A minibinder against flap endonuclease 1 of Lygus hesperus

The starting design is a helical minibinder of 68 residues that lays its second helix across strands and loops of flap endonuclease 1 from Lygus hesperus. All structures and binding changes described here are computed, not measured in a laboratory.

Target sequence, possibly a single domain of the protein: MIFFFFFQMNALLSKIQQSAAVVELRSVETLTLDTPYVITKMVWTQTKYGPAVQVHLQELTDGQRIEGGDCFRVYLPHRISNVLTEEEVDKYNASQMLYTLVYRGKLGNAFLLDIY

Starting binder sequence: QNLKYPKNDEELYRELIDILENSELTQDRRAYLMFAIHRIKDGLMTERDFKKATRFINRILEERRRRQ

Modelled complex:
Amino acid sequence: MIFFFFFQMNALLSKIQQSAAVVELRSVETLTLDTPYVITKMVWTQTKYGPAVQVHLQELTDGQRIEGGDCFRVYLPHRISNVLTEEEVDKYNASQMLYTLVYRGKLGNAFLLDIY
Amino acid sequence: QNLKYPKNDEELYRELIDILENSELTQDRRAYLMFAIHRIKDGLMTERDFKKATRFINRILEERRRRQ
């Protein structure tokens, strides 16, 4: 079985596709509740309201990303963005770790998000 | 190699940890495991999520069995 050879080719293709993709910005409230989304990339952004982090998301279904599945991005709430540093964002993007984001609904005007 | 049928969150948690520590996992599967583990720790695991996680564990165990 040429397992490692296929694995390397797939990783390169995925990297190229992610670099070329136009990724739609959505509101956090459009996420399906209690559903695991993997964070494929974090983008550090400076705004007039301070630092803000966008996360690129894809849904996990049965422990896997869906082939041809929807890719989009959302802003993390400022309370979460403010605890991240540019170095931590860079380290995440360079890592092979995937964290999961889960939207749990609103408490008042605040979006409840868990990141695992 | 035997299929697992955990009866409560504590048993499911132990099986998830065992898979995480002792299996070769893709990035996606590792992310799903971490999601499930933390849902148990936070007391947010629903019956539906429990069944899905059990099927996930057994799919991994069956794949390992077939490779032996």

At the beginning of helix 2, the binder's Gln27 hydrogen-bonds to the backbone of target Gln96, and its Asp28 forms a salt bridge with target Arg65. Further along, binder Ala31, Tyr32, Phe35 and His38 rest against target Leu98, Gly63, Val102 and Tyr116, respectively, while binder Arg39 pairs with target Asp34. From helix 3, binder Phe56 and Arg59 reach the target loop bearing Asp62 and Gly63. Each variant is compared with the parent sequence, meaning the best design so far, and only improvements are carried forward.

1. With tyrosine in place of both Asp28 and Ala31 of the binder, predicted binding goes down sharply. In the parent, Asp28 meets both the charge and the backbone of target Arg65, and Ala31 lies against target Leu98. The variant cannot be placed reliably on the target. Lost charge pairing and crowding are both plausible causes, but the effects of the two substitutions cannot be separated.

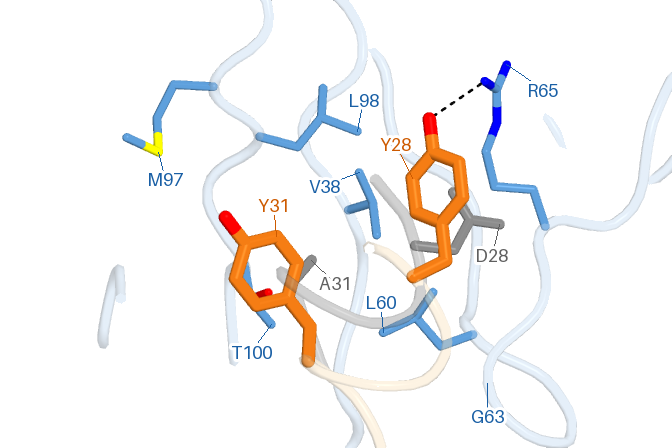
Tyrosine in place of binder Asp28 and Ala31 near target Arg65, Leu98 and Thr100, with old side chains gray, new ones orange and target residues blue. Only one of the repeated predictions is pictured each time, with dashes for its possible hydrogen bonds; the description keeps to bonds found in a majority of the models.

2. Valine in place of His38 leaves the binder's modelled hold on the target far looser than the parent's. The histidine lies against target Tyr116, whereas the valine variant finds no dependable binding position. A short, branched side chain may be unable to reproduce that contact, and valine is also a poor helix former.

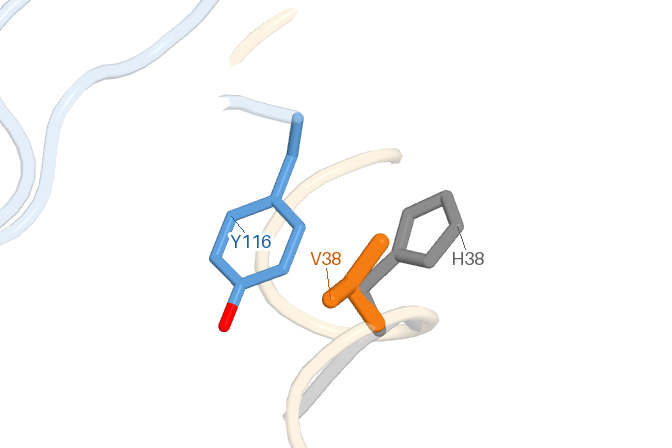
Valine in place of binder His38 beside target Tyr116, superimposed on the parent's pose.

3. Our model suggests that glutamine in place of His38 greatly hinders recognition of the target. The contact with target Tyr116 again gives way to an uncertain complex. Glutamine has roughly the reach and polarity of histidine and suits a helix, so the missing feature may be the flat ring.

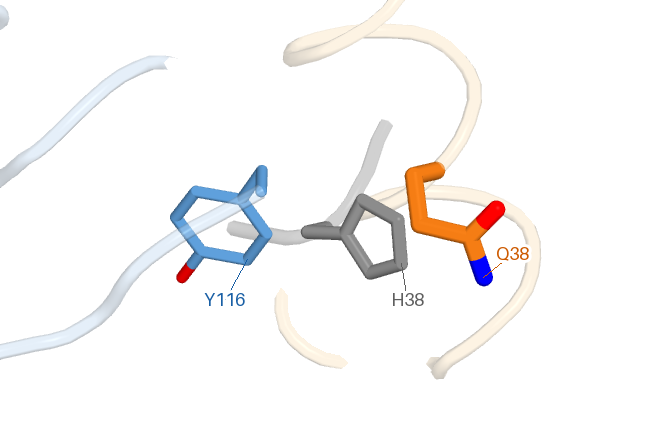
Glutamine in place of binder His38 beside target Tyr116.

4. With histidine in place of Lys52, predicted binding goes up. The lysine, in helix 3, has no lasting partner on the target, while histidine hydrogen-bonds to the backbone of target Asp34 and leans on target Pro36, probably anchoring this helix. Elsewhere, binder Thr26 and Asp28 gain hydrogen bonds to target Gln64, as binder Phe35 leaves target Pro36 and binder Arg39 leaves target Asp34. This variant becomes the parent sequence.

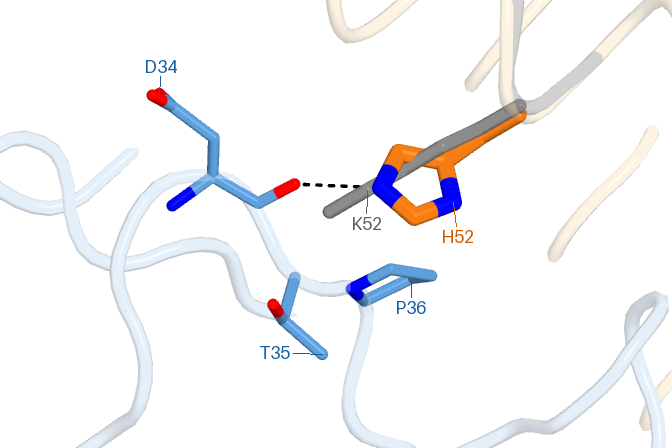
Histidine in place of binder Lys52 near target Asp34, Thr35 and Pro36, with the old binder superimposed on the new pose.

5. Tyrosine in place of Phe35, together with asparagine in place of Arg48, leaves the computed hold looser. Tyr35 keeps the phenylalanine's contacts with target Thr100, Val102 and Tyr116, loses target Asp114 and hydrogen-bonds to target Arg104. Asn48 stays against target Asp34 and adds a hydrogen bond to it. New hydrogen bonds may not repay the cost of stripping water from polar groups, though neither substitution can be blamed alone.

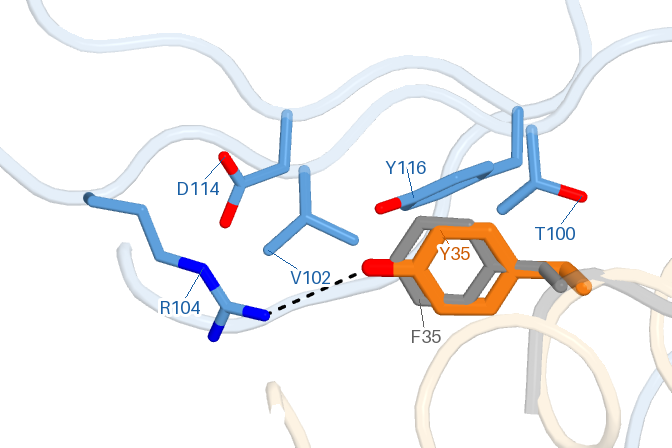
Tyrosine in place of binder Phe35 among target Thr100, Val102, Arg104, Asp114 and Tyr116.

6. Our model suggests that lysine in place of Arg59 has little effect on recognition. Both side chains lie against target Asp62, and one long, positively charged residue apparently serves about as well as the other beside this acid. The parent keeps arginine.

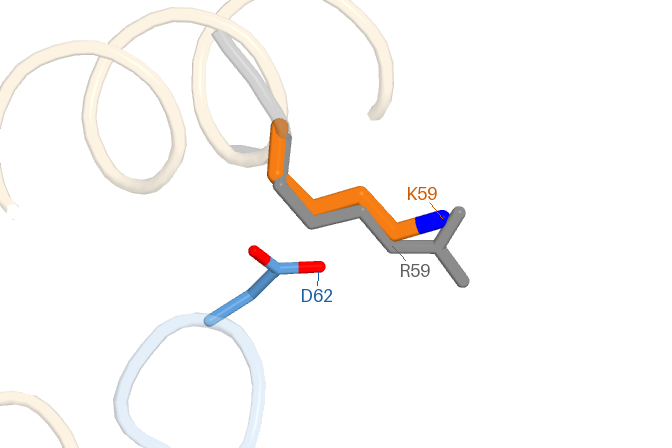
Lysine in place of binder Arg59 beside target Asp62.

7. With leucine in place of Thr26, expected binding falls steeply. The threonine, in the loop before helix 2, touches target Gln64 and hydrogen-bonds to it, while the variant has no trustworthy placement. Leucine is larger and lacks a hydroxyl, so it may disturb that contact or the start of the helix, which threonine often caps.

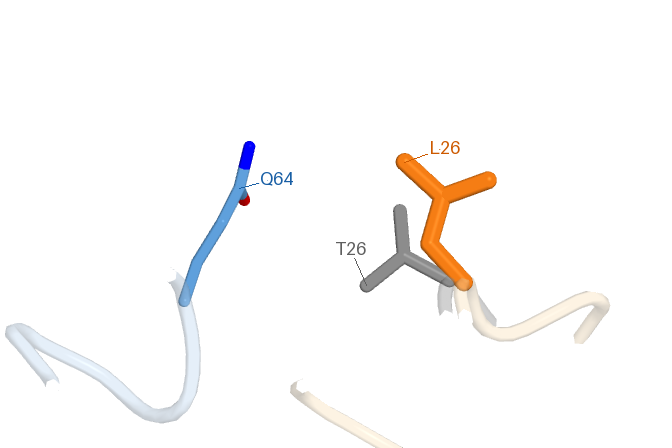
Leucine in place of binder Thr26 beside target Gln64.

8. Asparagine in place of Asp28 and methionine in place of Ala31 leave the predicted hold much looser. The parent's aspartate engages target Leu60, Gln64 and Arg65, and its alanine meets target Leu98, but the variant's contacts cannot be assigned. Asparagine keeps the shape of aspartate without its charge, and methionine needs far more room than alanine. Either could account for the loss.

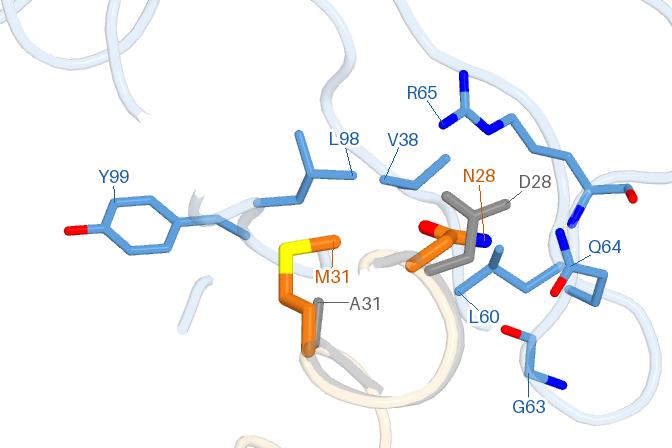
Asparagine in place of binder Asp28 and methionine in place of Ala31 near target Gln64, Arg65 and Leu98, superimposed on the parent's pose.

9. The model indicates that glutamate in place of Ala31 severely hinders recognition. Where a methyl group sits against target Leu98 in the parent, the variant offers a long acid, and no well-defined complex results. This substitution isolates position 31 and suggests that it tolerates added bulk or charge poorly.

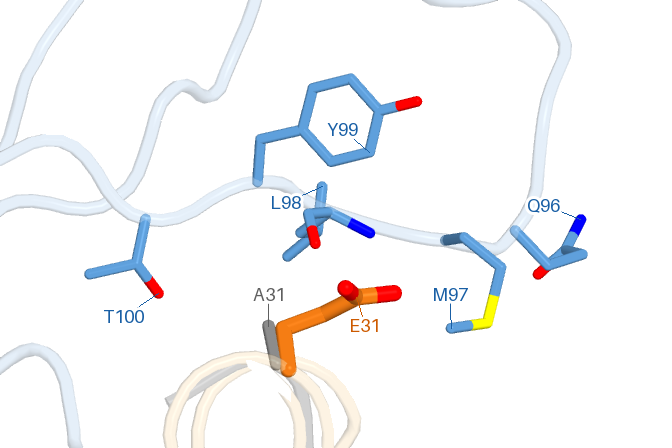
Glutamate in place of binder Ala31 near target Leu98, Tyr99 and Thr100, superimposed on the parent's pose.

10. With serine in place of His38 and tyrosine in place of Arg39, computed binding drops markedly. In the current parent, His38 contacts target Tyr116, and Arg39 forms a salt bridge with target Asp114 despite the nearby positive charge of target Arg104. The variant's position on the target is uncertain. It gives up both a ring at 38 and a charge at 39, and either loss may matter.

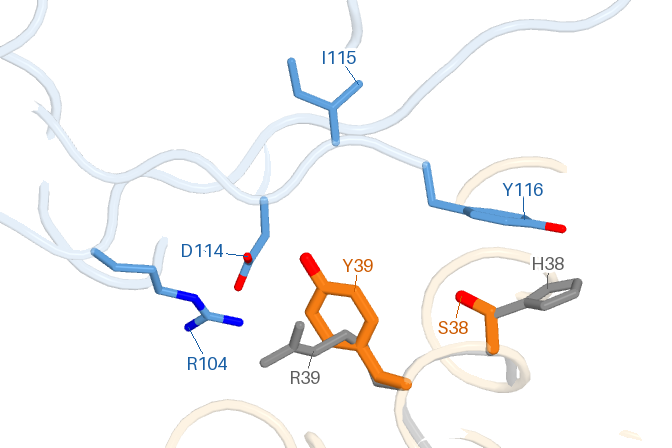
Serine in place of binder His38 and tyrosine in place of Arg39 near target Arg104, Asp114 and Tyr116, superimposed on the parent's pose.

11. Arginine in place of the binder's Met34 leaves the modelled hold tighter. Methionine only grazes target Tyr116, whereas arginine lies against target Met97 and Tyr116 and hydrogen-bonds to the backbone of target Leu98. Its long stem and polar tip seem well matched to a patch that offers both nonpolar side chains and accessible backbone. Arg34 joins His52 in the parent sequence.

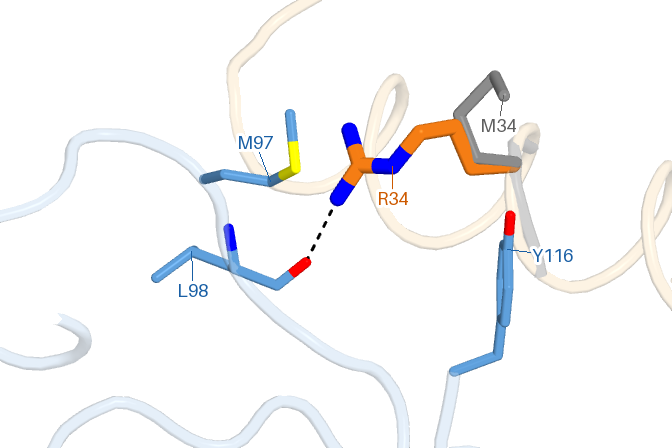
Arginine in place of binder Met34 beside target Met97, Leu98 and Tyr116.

12. Our model suggests that threonine in place of Tyr32 strongly hinders recognition. The tyrosine spans target Pro36 and Gly63, which belong to different loops, and without it no reliable arrangement emerges. Proline rings and the exposed backbone of glycine make good seats for an aromatic ring, and threonine is probably too short to bridge them.

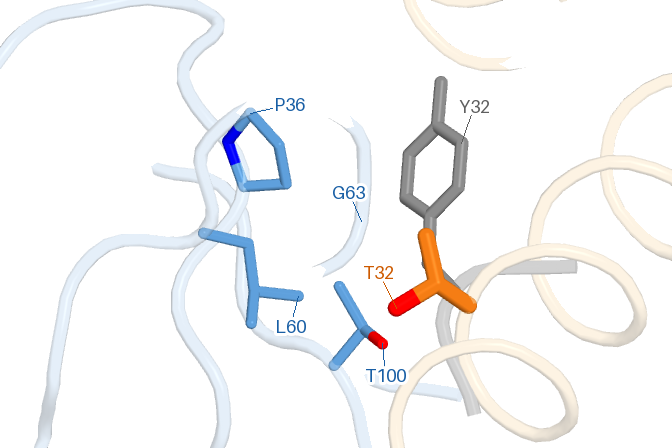
Threonine in place of binder Tyr32 near target Pro36, Leu60 and Gly63, superimposed on the parent's pose.

13. With histidine in place of Arg59, predicted binding goes down a long way. Histidine still touches target Asp62. Elsewhere, binder Arg39 gains contact with target Tyr116 and binder Arg29 loses contact with target Gln64. These modest shifts do not explain so large a loss, although a shorter, mostly neutral side chain may complement the acid less well than arginine or lysine.

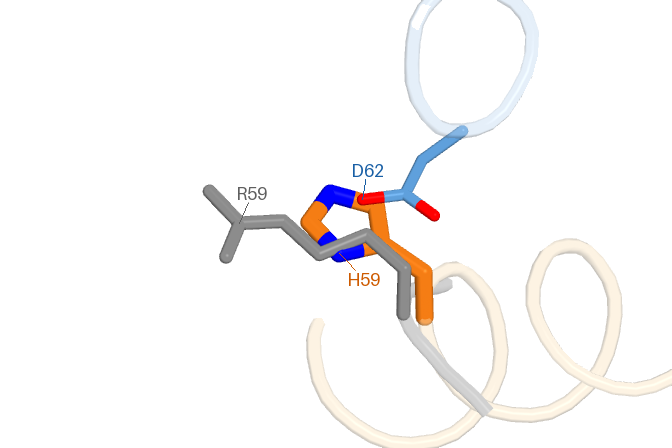
Histidine in place of binder Arg59 beside target Asp62.

14. Lysine in place of Asp42 and proline in place of Arg48 leave the expected hold tighter. Position 42 has no persistent target contact in either parent or variant, and proline rests on target Asp34 as arginine does. Binder Tyr32 gains contact with target Leu60, while the backbone of binder Ala31 loses a hydrogen bond to target Thr100. The contacts offer no clear explanation. Lysine may ease repulsion from target Asp114, which lies near Asp42 in the starting design, or proline may steady the beginning of helix 3. Both substitutions pass into the parent sequence, their separate contributions unknown.

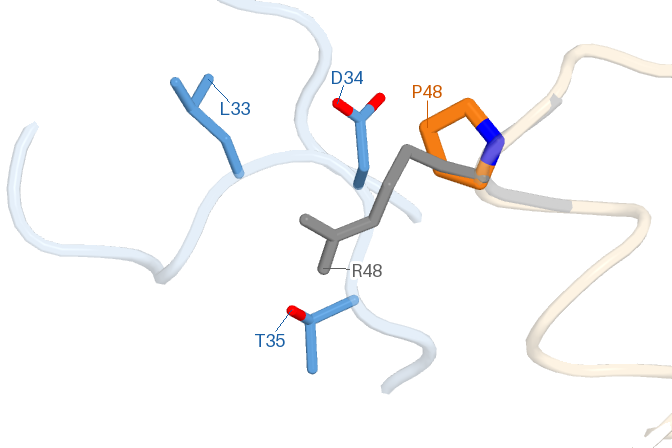
Proline in place of binder Arg48 near target Leu33, Asp34 and Thr35.

15. The model indicates that tyrosine in place of Arg34, with asparagine in place of Arg59, greatly impairs recognition. Tyr34 merely brushes target Tyr116, giving up the arginine's contact with target Met97 and its bond to the backbone of target Leu98. Asn59 stays on target Asp62 and adds a hydrogen bond, and binder Arg55 gains a salt bridge to the same acid. The visible losses are at 34, but removing the charge at 59 may also contribute.

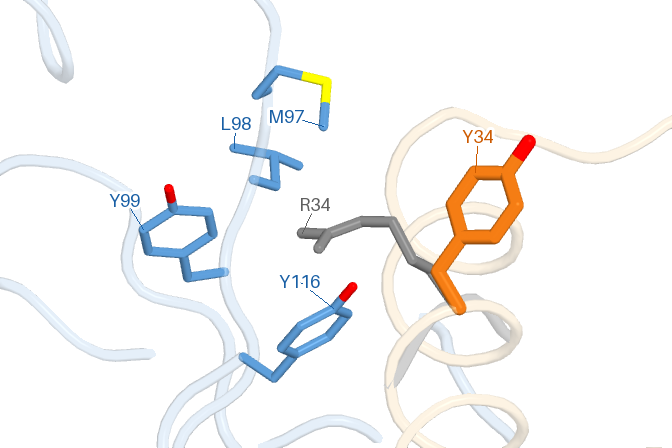
Tyrosine in place of binder Arg34 near target Met97, Leu98 and Tyr116.

16. With tyrosine in place of His38, predicted binding stays about where it is. Tyrosine lies against target Tyr116 just as histidine does. Taken with the valine and glutamine variants, this supports the inference that an aromatic ring is the useful feature here. The parent retains histidine.

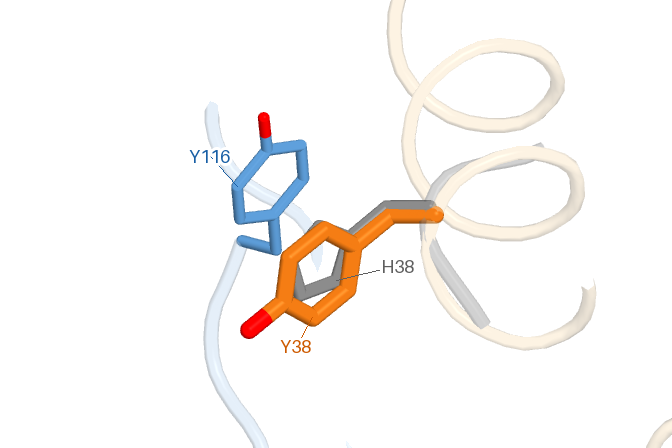
Tyrosine in place of binder His38 beside target Tyr116.

17. Methionine in place of Arg34 and lysine in place of His38 leave the computed hold far looser. Methionine sustains none of the arginine's contacts with target Met97, Leu98 and Tyr116. Lys38 still meets target Tyr116, now joined by binder Arg39 and Lys42, while binder Phe35 loses target Asp114. The variant both reverses an earlier gain and removes a ring, and the added contacts apparently do not compensate.

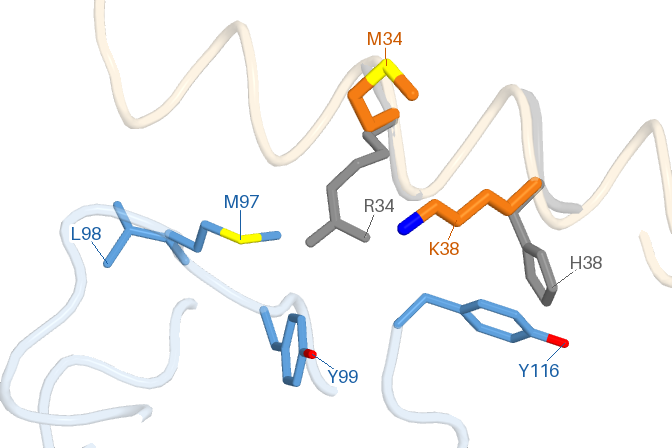
Methionine in place of binder Arg34 and lysine in place of His38 near target Met97, Leu98 and Tyr116.

18. Our model suggests that methionine in place of Tyr32 badly hinders recognition. The parent's tyrosine now covers target Pro36, Leu60 and Gly63, whereas the variant settles into no convincing position. Since methionine is long and nonpolar yet fares poorly, as threonine does, the site probably favors the broad, rigid shape of a ring.

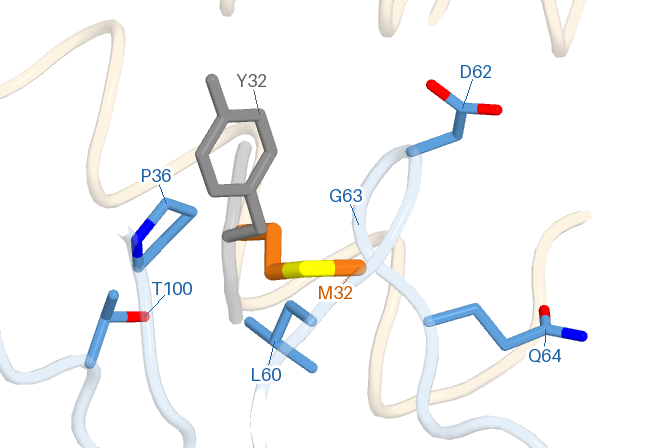
Methionine in place of binder Tyr32 near target Pro36, Leu60 and Gly63, superimposed on the parent's pose.

19. With alanine in place of Gln27 and tyrosine in place of Arg59, predicted binding goes down. Alanine still touches target Leu98 but loses the glutamine's hydrogen bond to the backbone of target Gln96. Tyr59 remains on target Asp62 and also bonds to target Gln64. Binder Ala31 regains its backbone bond to target Thr100, but binder Thr26 loses its hydrogen bond to target Gln64, binder Asp28 its packing there, and binder Arg29 its bond to the backbone of target Asp62. Tyrosine may compete with its neighbors for this loop, although the shortening at 27 could equally be responsible.

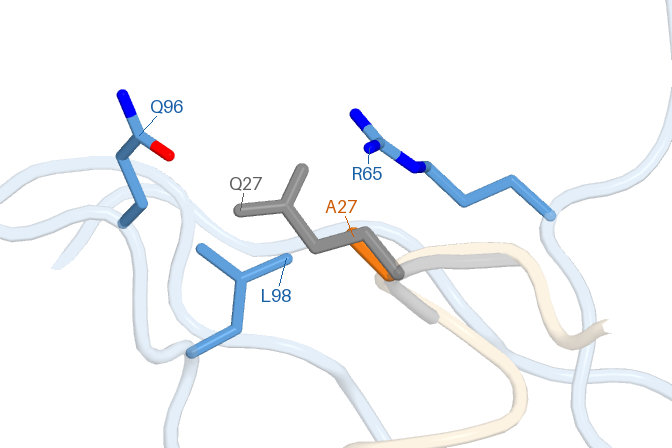
Alanine in place of binder Gln27 near target Arg65, Gln96 and Leu98.

The best design overall is variant 14, which is predicted to bind far better than the starting design and has a confidently modelled interface. It carries arginine in place of Met34, lysine in place of Asp42, proline in place of Arg48 and histidine in place of Lys52.

Final binder sequence: QNLKYPKNDEELYRELIDILENSELTQDRRAYLRFAIHRIKKGLMTEPDFKHATRFINRILEERRRRQ

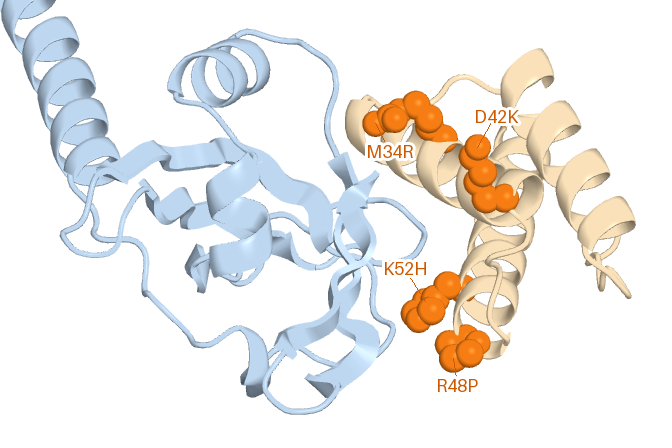
The whole final complex, with the target pale blue, the binder pale orange and the side chains that differ from the start as orange spheres.

Against this target, the predictions favor an interface carried by helix 2, beginning with a polar cluster. Binder Thr26 bonds to target Gln64, binder Gln27 to the backbone of target Gln96, and an acid at binder position 28 pairs with target Arg65. Along the helix they favor a small residue at 31 against target Leu98, tyrosine at 32 across target Pro36, Leu60 and Gly63, arginine at 34 reaching the backbone of target Leu98, and histidine or tyrosine at 38 against target Tyr116. Binder Phe35 on the target's strands and Arg39 opposite target Asp114 are worth keeping, although they, like positions 27 and 28, are varied only in pairs.

On the binder's third helix, the predictions favor histidine at 52 against target Asp34 and Pro36, and arginine or lysine at 59 beside target Asp62. Binder Lys42 and Pro48 are favored as a pair. The substitutions to avoid on their own are leucine at 26, glutamate at 31, histidine at 59 and those that remove the ring at 32 or 38. An added hydrogen bond is not enough to recommend a variant, since several gain one and are still predicted to bind less well.